A binder for this site on a MarR family transcriptional regulator from Natrialbaceae had to cover a helical surface of leucines and alanines while accommodating the acidic side chains scattered around it. The starting point was a 94-residue minibinder. Everything said here about structure and binding came from computational prediction, not from measurement.

Target sequence: MGTALVTMSSQKQRSEPRIEPIPDELDSAQAKLVYLCLEATGGATADDLGDLLAMKQLSILSLLNTLSSEDLIERRGEEYVVAN

Starting binder: SEEEEKELFRELYEIIKRRTNAAKKLKEKAKNSPKFPEILIAMFEIFLEELKEIIEEFKEKLEKERVREFYKQFKKEMKEFFKEIIEEYEKENQ

Predicted complex (target, then binder):
């Protein structure tokens, strides 16, 4: 499945992307990156994500809150994992 | 000026260093994921946005051709690094 189909403008398709509503998040590129990183690692803490993605902790926490509010990820203790 | 070029180089070099270190760490954590190349491409896109922001900061301070040369040089260097990381990933996952 091509994840390139999850971008908002040039890659938007009628077919459902694997990761629903990432294009609606703030800073969609950064939100996509956080989500993919959690999927690829099987779960990570906010500190881990900051180190792995070279992003500031405040940005990471904001993106995690957004992804969680969209039910795309879940918090399990100090780690976040992809939902379902 | 020569001082402004040195400042631009320093800022761009720090971005490359930060992104290079992060990509190496991510490779170790996601080495079994088939999505790693896609993640690295997304990181490259974010790097390009950072590069553009720094370039805009210096756009009025340096000649446009010189600023354009810095952009092309650093874009090429980071692209080549990401290609190397992806190639290493592919060898480890043959």
């Amino acid at each position: 499945m091509g994840t390139a189909l999850v971008t908002m403008s040039s890659q938007k398709q009628r077919s459902e992307p694997r990761i629903e509503p990432i294009p609606d998040e703030l800073d969609s590129a950064q939100a996509k990156l956080v989500y993919l990183c959690l999927e690829a690692t099987g779960g990570a803490t906010a500190d881990d994500l900051g180190d792995l993605l070279a992003m500031k902790q405040l940005s990471i926490l904001s993106l995690l809150n957004t992804l969680s509010s969209e039910d795309l990820i879940e918090r399990r203790g100090e780690e976040y994992v992809v939902a379902n | 000026s020569e001082e402004e070029e040195k400042e631009l180089f320093r800022e761009l070099y720090e971005i490359i260093k930060r992104r290079t270190n992060a990509a190496k760490k991510l490779k170790e954590k996601a080495k079994n994921s088939p999505k790693f190349p896609e993640i690295l491409i997304a990181m490259f896109e974010i790097f390009l946005e950072e590069l553009k922001e720094i370039i805009e900061e210096f756009k009025e301070k340096l000649e446009k051709e010189r600023v354009r040369e810095f952009y092309k040089q650093f874009k090429k260097e980071m692209k080549e690094f990401f290609k190397e990381i992806i190639e290493e990933y592919e060898k480890e996952n043959q």

The binder's first helix lay against target Leu52, Leu53 and Ala54, and its second against Gln30, Leu33, Leu36 and Glu39. Each variant was compared with the working design, the best one up to that point. Swaps always refer to binder residues.

Swapping Leu26 to Tyr was computed to be strongly negative for binding. The leucine, in the first helix, had rested on target Leu52, and with tyrosine no reliable complex emerged. A rigid, polar-tipped ring probably fitted that spot poorly.

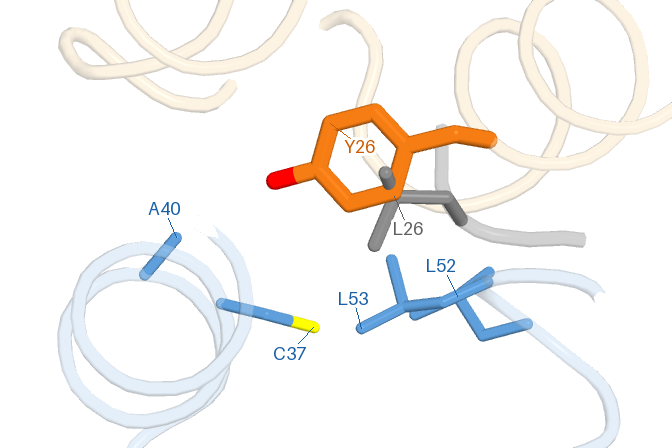
Leu26 to Tyr near target Leu52 and Leu53, with the old side chain gray, the new one orange and target residues blue. Only one of the repeated predictions is pictured each time, with dashes for its possible hydrogen bonds; a bond that most other predictions lack is treated as absent in the text.

Predicted affinity for the Leu26 to Trp variant fell sharply. It too lacked a dependable pose, suggesting that the space beside target Leu52 suited a leucine better than a large aromatic.

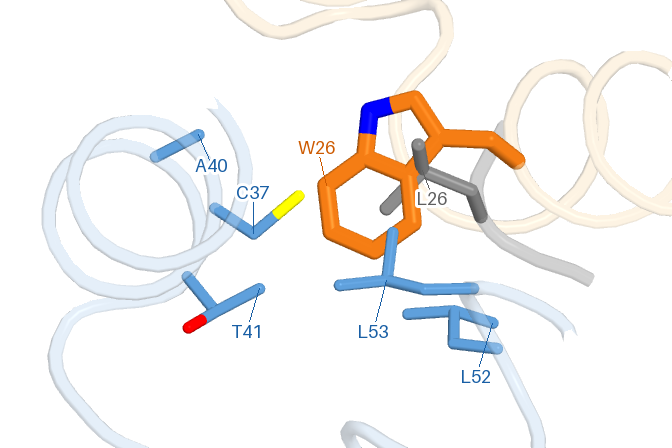
Leu26 to Trp near target Cys37, Leu52 and Leu53.

With Arg19 to Tyr, modelled binding was about level with the working design. Tyrosine kept this first-helix position against target Ala54 but lost arginine's hydrogen bond to the Leu53 backbone. Binder Arg18 gained one to the Ala54 backbone, which may have compensated. The swap was not kept.

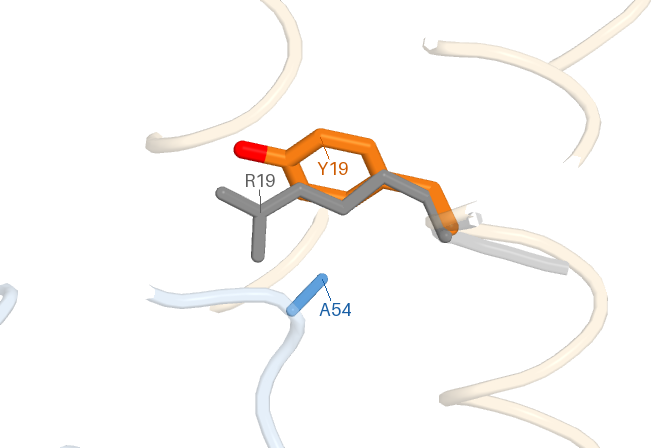
Arg19 to Tyr beside target Ala54, with the old binder laid onto the new pose.

Ala22 to His was computed to be very damaging to binding. Alanine's methyl group had sat against target Ala54, and the variant could not be placed with confidence. The first helix probably passed too close to the target for a ring.

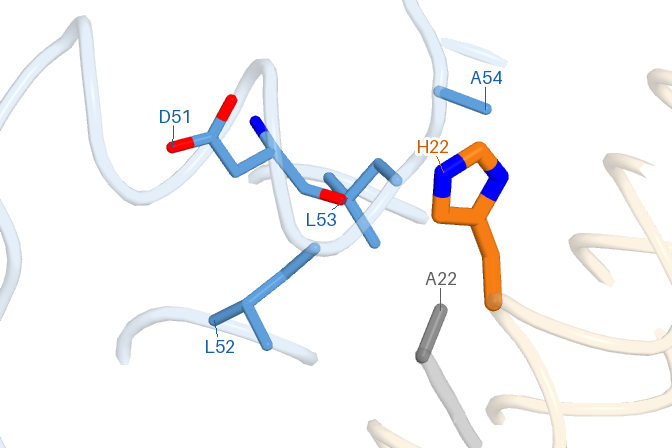
Ala22 to His near target Asp51, Leu52, Leu53 and Ala54.

Predicted affinity stayed about the same with Ile46 to Trp. In the second helix, tryptophan retained isoleucine's contacts with target Gln30 and Leu33 and reached Met55. The binder shifted, however, and its Arg18 and Ala22 left target Ala54, so gains and losses may have cancelled. Isoleucine stayed.

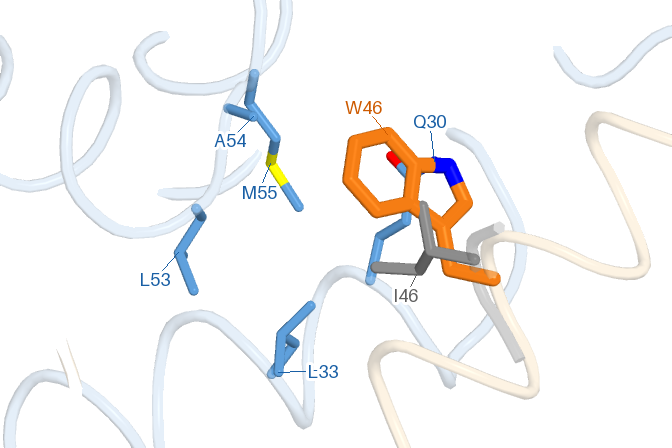
Ile46 to Trp near target Gln30, Leu33 and Met55, with the old binder laid onto the new pose.

Ser33 to Ile was a large predicted regression from the working design. Serine, in the loop between the two helices, had touched target Ala40, and isoleucine left the docking uncertain. A branched, greasy side chain may have crowded the target or disturbed the loop.

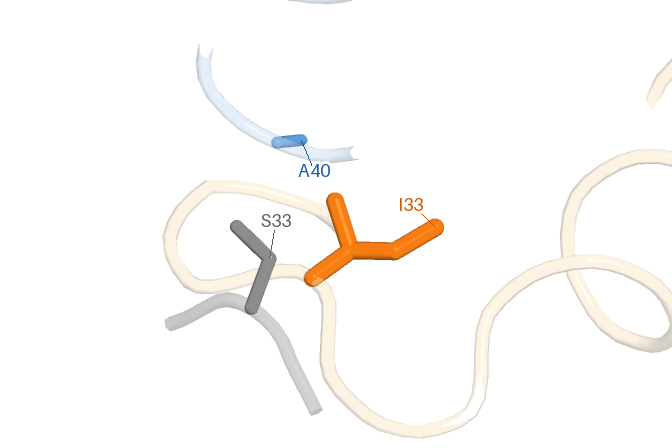
Ser33 to Ile near target Ala40, laid onto the earlier pose.

Combining Ala22 to Trp, Leu26 to Thr, Ser33 to Ile and Glu38 to Tyr was computed to be strongly unfavorable. The original residues had met target Ala54, Leu52, Ala40 and Leu36, respectively, and no credible pose remained. Ile33 had been enough to do this alone, so little could be learned about the others.

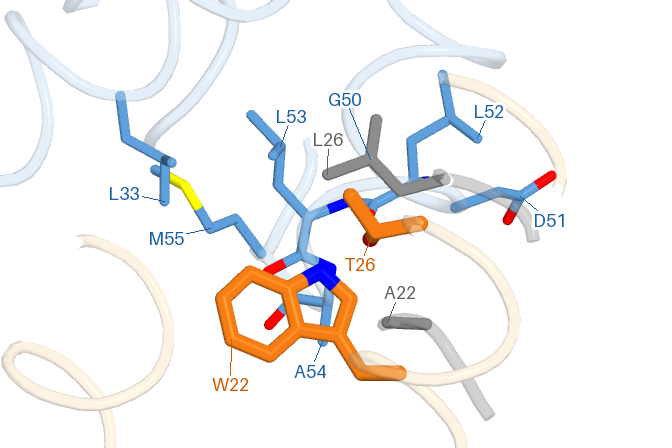
Ala22 to Trp and Leu26 to Thr near target Leu52, Leu53 and Ala54, laid onto the earlier pose.

Predicted affinity dropped steeply for a variant carrying Arg19 to Met, Lys25 to Glu, Ile39 to Trp and Ile46 to Val. No settled complex was found. Tryptophan might have been too large for isoleucine's place on target Leu33 and Leu36, and Glu25 put an acid near target Asp51, but no swap was isolated.

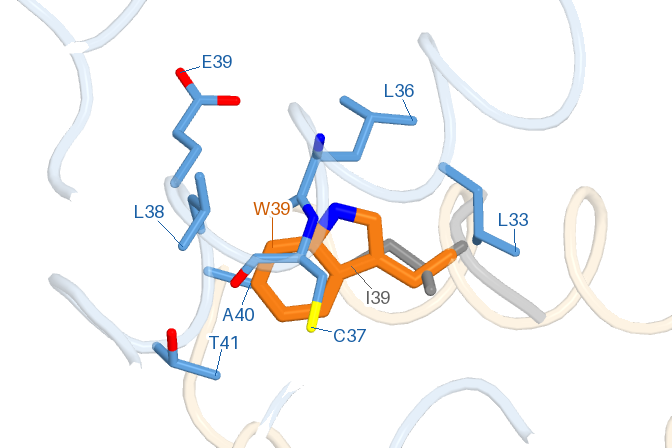
Ile39 to Trp near target Leu33, Leu36 and Cys37, laid onto the earlier pose.

Lys29 to Tyr was modelled as a step down from the working design. This first-helix position kept its contact with target Leu52 and added Thr41, so the contacts did not explain the loss. Removing a positive charge near an acidic surface was one possible cause.

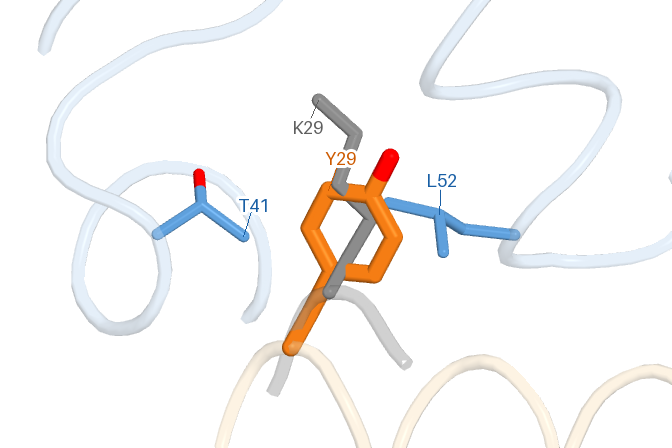
Lys29 to Tyr beside target Thr41 and Leu52.

Together, Ala22 to Met, Leu26 to Trp, Ser33 to Leu and Glu38 to Asn were computed to be heavily negative for binding. The positions facing target Ala54, Leu52, Ala40 and Leu36 had all changed again, and the binder found no trustworthy placement. Trp26 alone could have accounted for that.

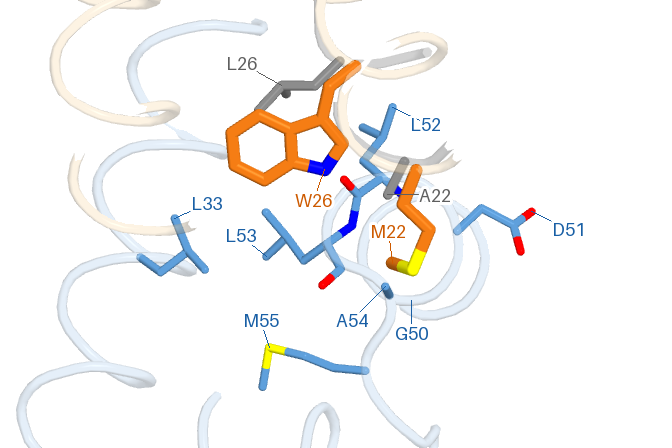
Leu26 to Trp and Ala22 to Met near target Leu52, Leu53 and Ala54, laid onto the earlier pose.

Predicted affinity went down with Ala30 to Met. Alanine, late in the first helix, had only grazed target Ala40, whereas methionine lay against both Cys37 and Ala40. Binder Ala22 and Ser33 lost their contacts, suggesting that the long side chain gained its place at their expense.

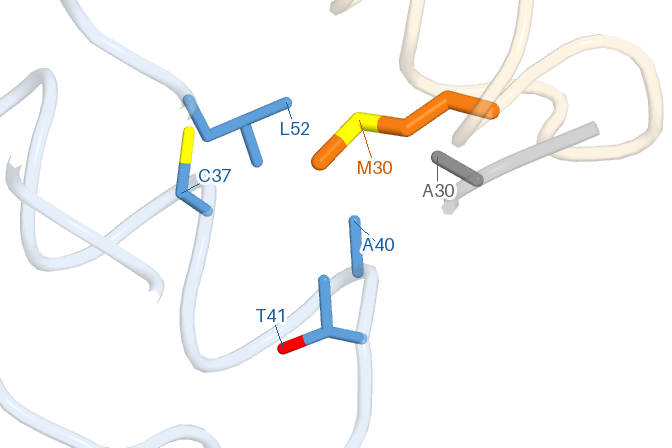
Ala30 to Met near target Cys37 and Ala40.

Lys29 to Met was a predicted regression. Methionine reached target Thr41 and Asp48 as well as Leu52, and the binder shifted. Both uncharged replacements had now added contacts yet fared worse, hinting that lysine's charge was useful near target Asp48 and Asp51.

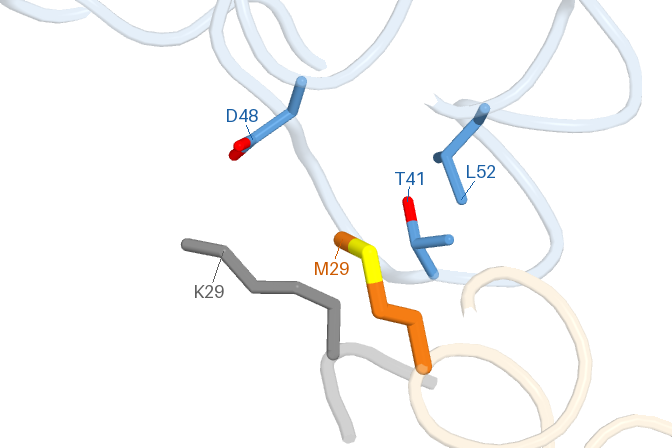
Lys29 to Met beside target Thr41, Asp48 and Leu52.

Ala22 to Gly was computed to be positive for binding, and the variant became the working design. The methyl contact with target Ala54 disappeared, and glycine merely brushed Asp51 and Leu52. Although glycine usually destabilizes a helix, having no side chain may have let this one settle closer to the target.

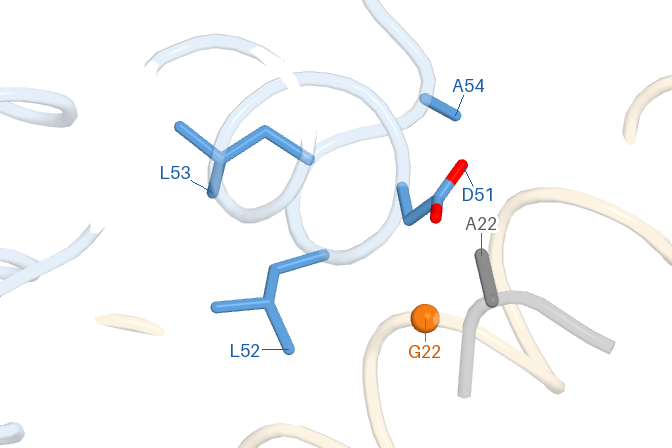
Ala22 to Gly near target Asp51, Leu52, Leu53 and Ala54.

Predicted affinity rose for Arg19 to Lys with Glu45 to Ile, and both were carried forward. Lysine stayed against target Ala54 without arginine's hydrogen bond to the Leu53 backbone. Position 45, in the second helix, had no consistent target contact before or after. The contacts did not explain the gain, and neither swap could be credited alone.

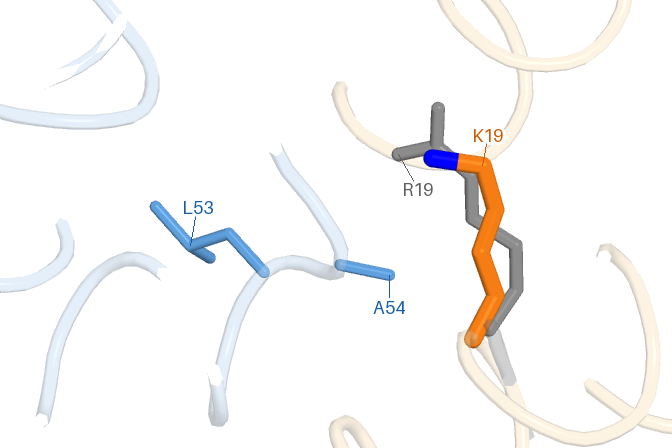
Arg19 to Lys beside target Leu53 and Ala54.

Ile41 to Glu with Met43 to Phe fell far behind the working design in the prediction. Methionine had bridged target Leu33 and Leu53 from the second helix, while phenylalanine kept only Leu53. Position 41 stayed off the target, so the stiffer ring was the likelier culprit, though it was not tested alone.

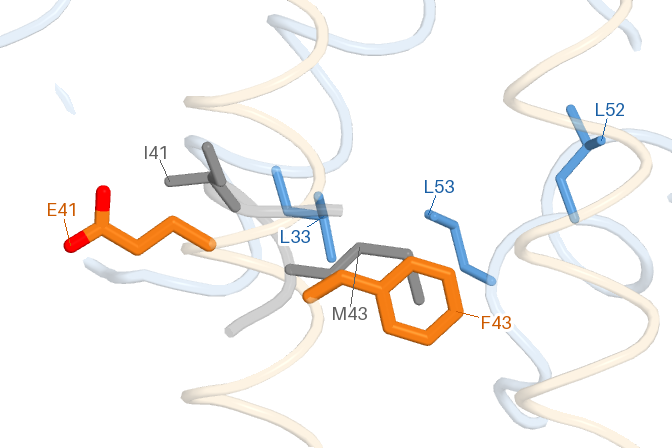
Met43 to Phe and Ile41 to Glu, with target Leu33, Leu52 and Leu53.

Gly22 to Met was computed to be severely negative for binding. Where glycine had skimmed target Asp51 and Leu52, methionine gave no convincing complex. Even a flexible side chain apparently lacked room here.

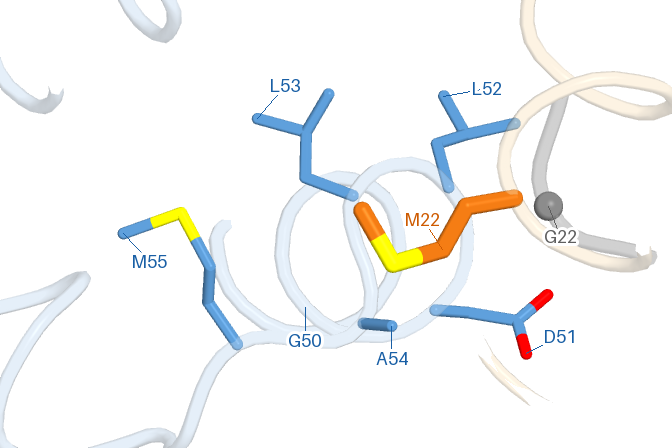
Gly22 to Met near target Asp51, Leu52 and Ala54, laid onto the earlier pose.

Predicted affinity declined for Ser33 to Asn with Ile41 to Glu. Asparagine replaced serine's simple contact with target Ala40 by hydrogen bonds to the Glu39 and Ala40 backbone, while Glu41 again made no steady contact. The binder moved and its Glu38 left target Leu36, so the new bonds may have cost packing elsewhere.

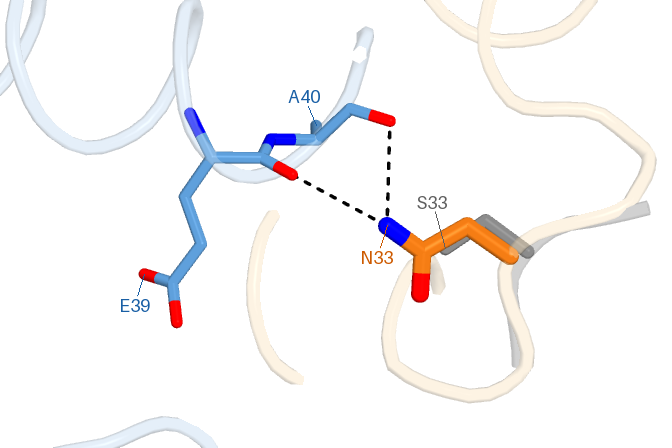
Ser33 to Asn beside target Glu39 and Ala40, with the old binder laid onto the new pose.

Ala30 to Leu, Ile41 to Glu, Ile46 to Val and Glu53 to Arg together gave a predicted improvement, and all were carried forward. Leu30 extended alanine's contact with target Ala40 to Thr41, although binder Ser33 lost Ala40. Val46 held target Ala29, Gln30 and Leu33 but gave up target Leu26, which binder Glu50 and Arg53 now covered. Arg53, in the second helix, also formed a salt bridge with target Asp24, while Glu41 remained away from the interface. Reversing a charge beside an acidic patch was a plausible benefit, but the gain belonged to the set.

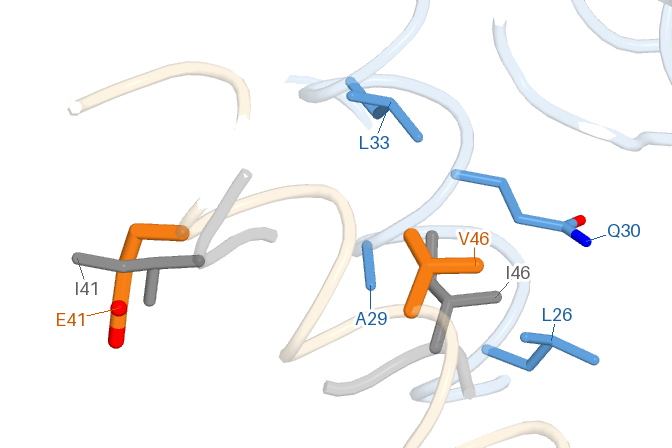
Ile46 to Val and Ile41 to Glu, with target Leu26, Ala29, Gln30 and Leu33.

Lys25 to Pro, Leu26 to Tyr, Glu49 to Leu and Glu50 to Asp were computed to be strongly negative as a group. Proline removed lysine's salt bridge to target Asp51 and probably strained the first helix. Tyr26 still met target Leu52 and hydrogen-bonded to the Asp48 backbone, but binder Lys29 and Leu30 lost their contacts. Leu49 removed a like-charge pairing with target Glu25, while the shorter Asp50 scarcely reached target Leu26. Any local benefit was evidently outweighed.

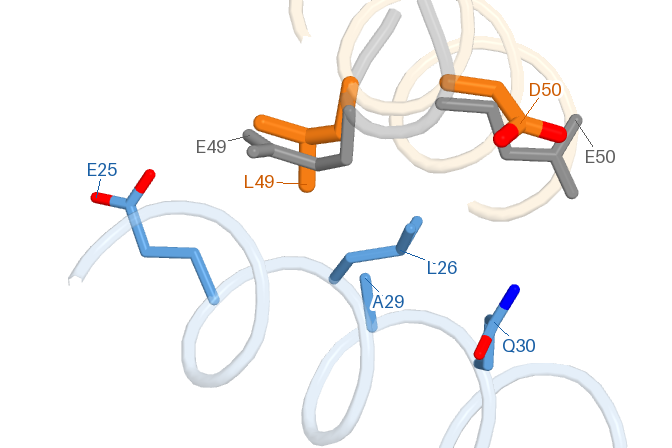
Glu49 to Leu and Glu50 to Asp near target Glu25 and Leu26.

The best design overall carried Arg19 to Lys, Ala22 to Gly, Ala30 to Leu, Ile41 to Glu, Glu45 to Ile, Ile46 to Val and Glu53 to Arg. It was predicted to bind far better than the start, with a confidently modelled interface in which Lys19 hydrogen-bonded to the backbone of target Leu53 and Ala54.

Final binder: SEEEEKELFRELYEIIKRKTNGAKKLKEKLKNSPKFPEILEAMFIVFLEELKRIIEEFKEKLEKERVREFYKQFKKEMKEFFKEIIEEYEKENQ

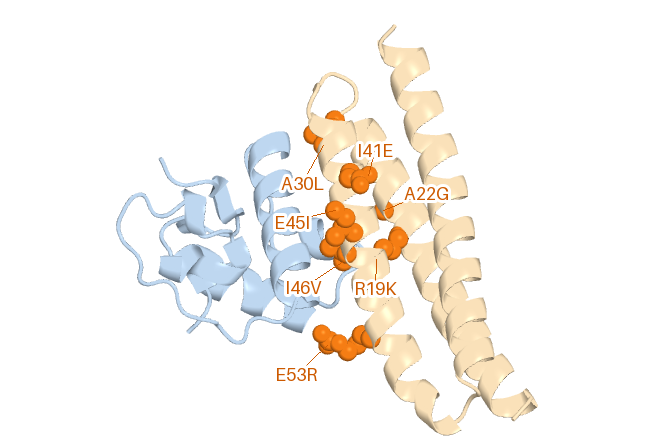
The final complex, with the target pale blue, the binder pale orange and side chains that differ from the start as orange spheres.

For this target, the predictions favored an aliphatic interface with positive charges around it. Binder Leu26 sat on target Leu52, Ile39 on Leu36, and Met43 and Val46 on Leu33. Position 22 did best with no side chain, and loop position 33 with its small serine. Leucine at position 30 belonged to an improved variant, whereas methionine alone was unfavorable. Lysine was preferred at position 29, and binder Lys25, Lys35 and Arg53 paired with target Asp51, Glu39 and Asp24, although those salt bridges were not tested individually.

The predictions argued against bulk at binder positions 22 and 33, aromatic rings at 26 and uncharged replacements at 29. Less certainly, they also disfavored rings at 39 and 43 and proline in the first helix. Rings at 19 and 46 were tolerated without benefit, and added contacts alone were a poor guide to predicted affinity.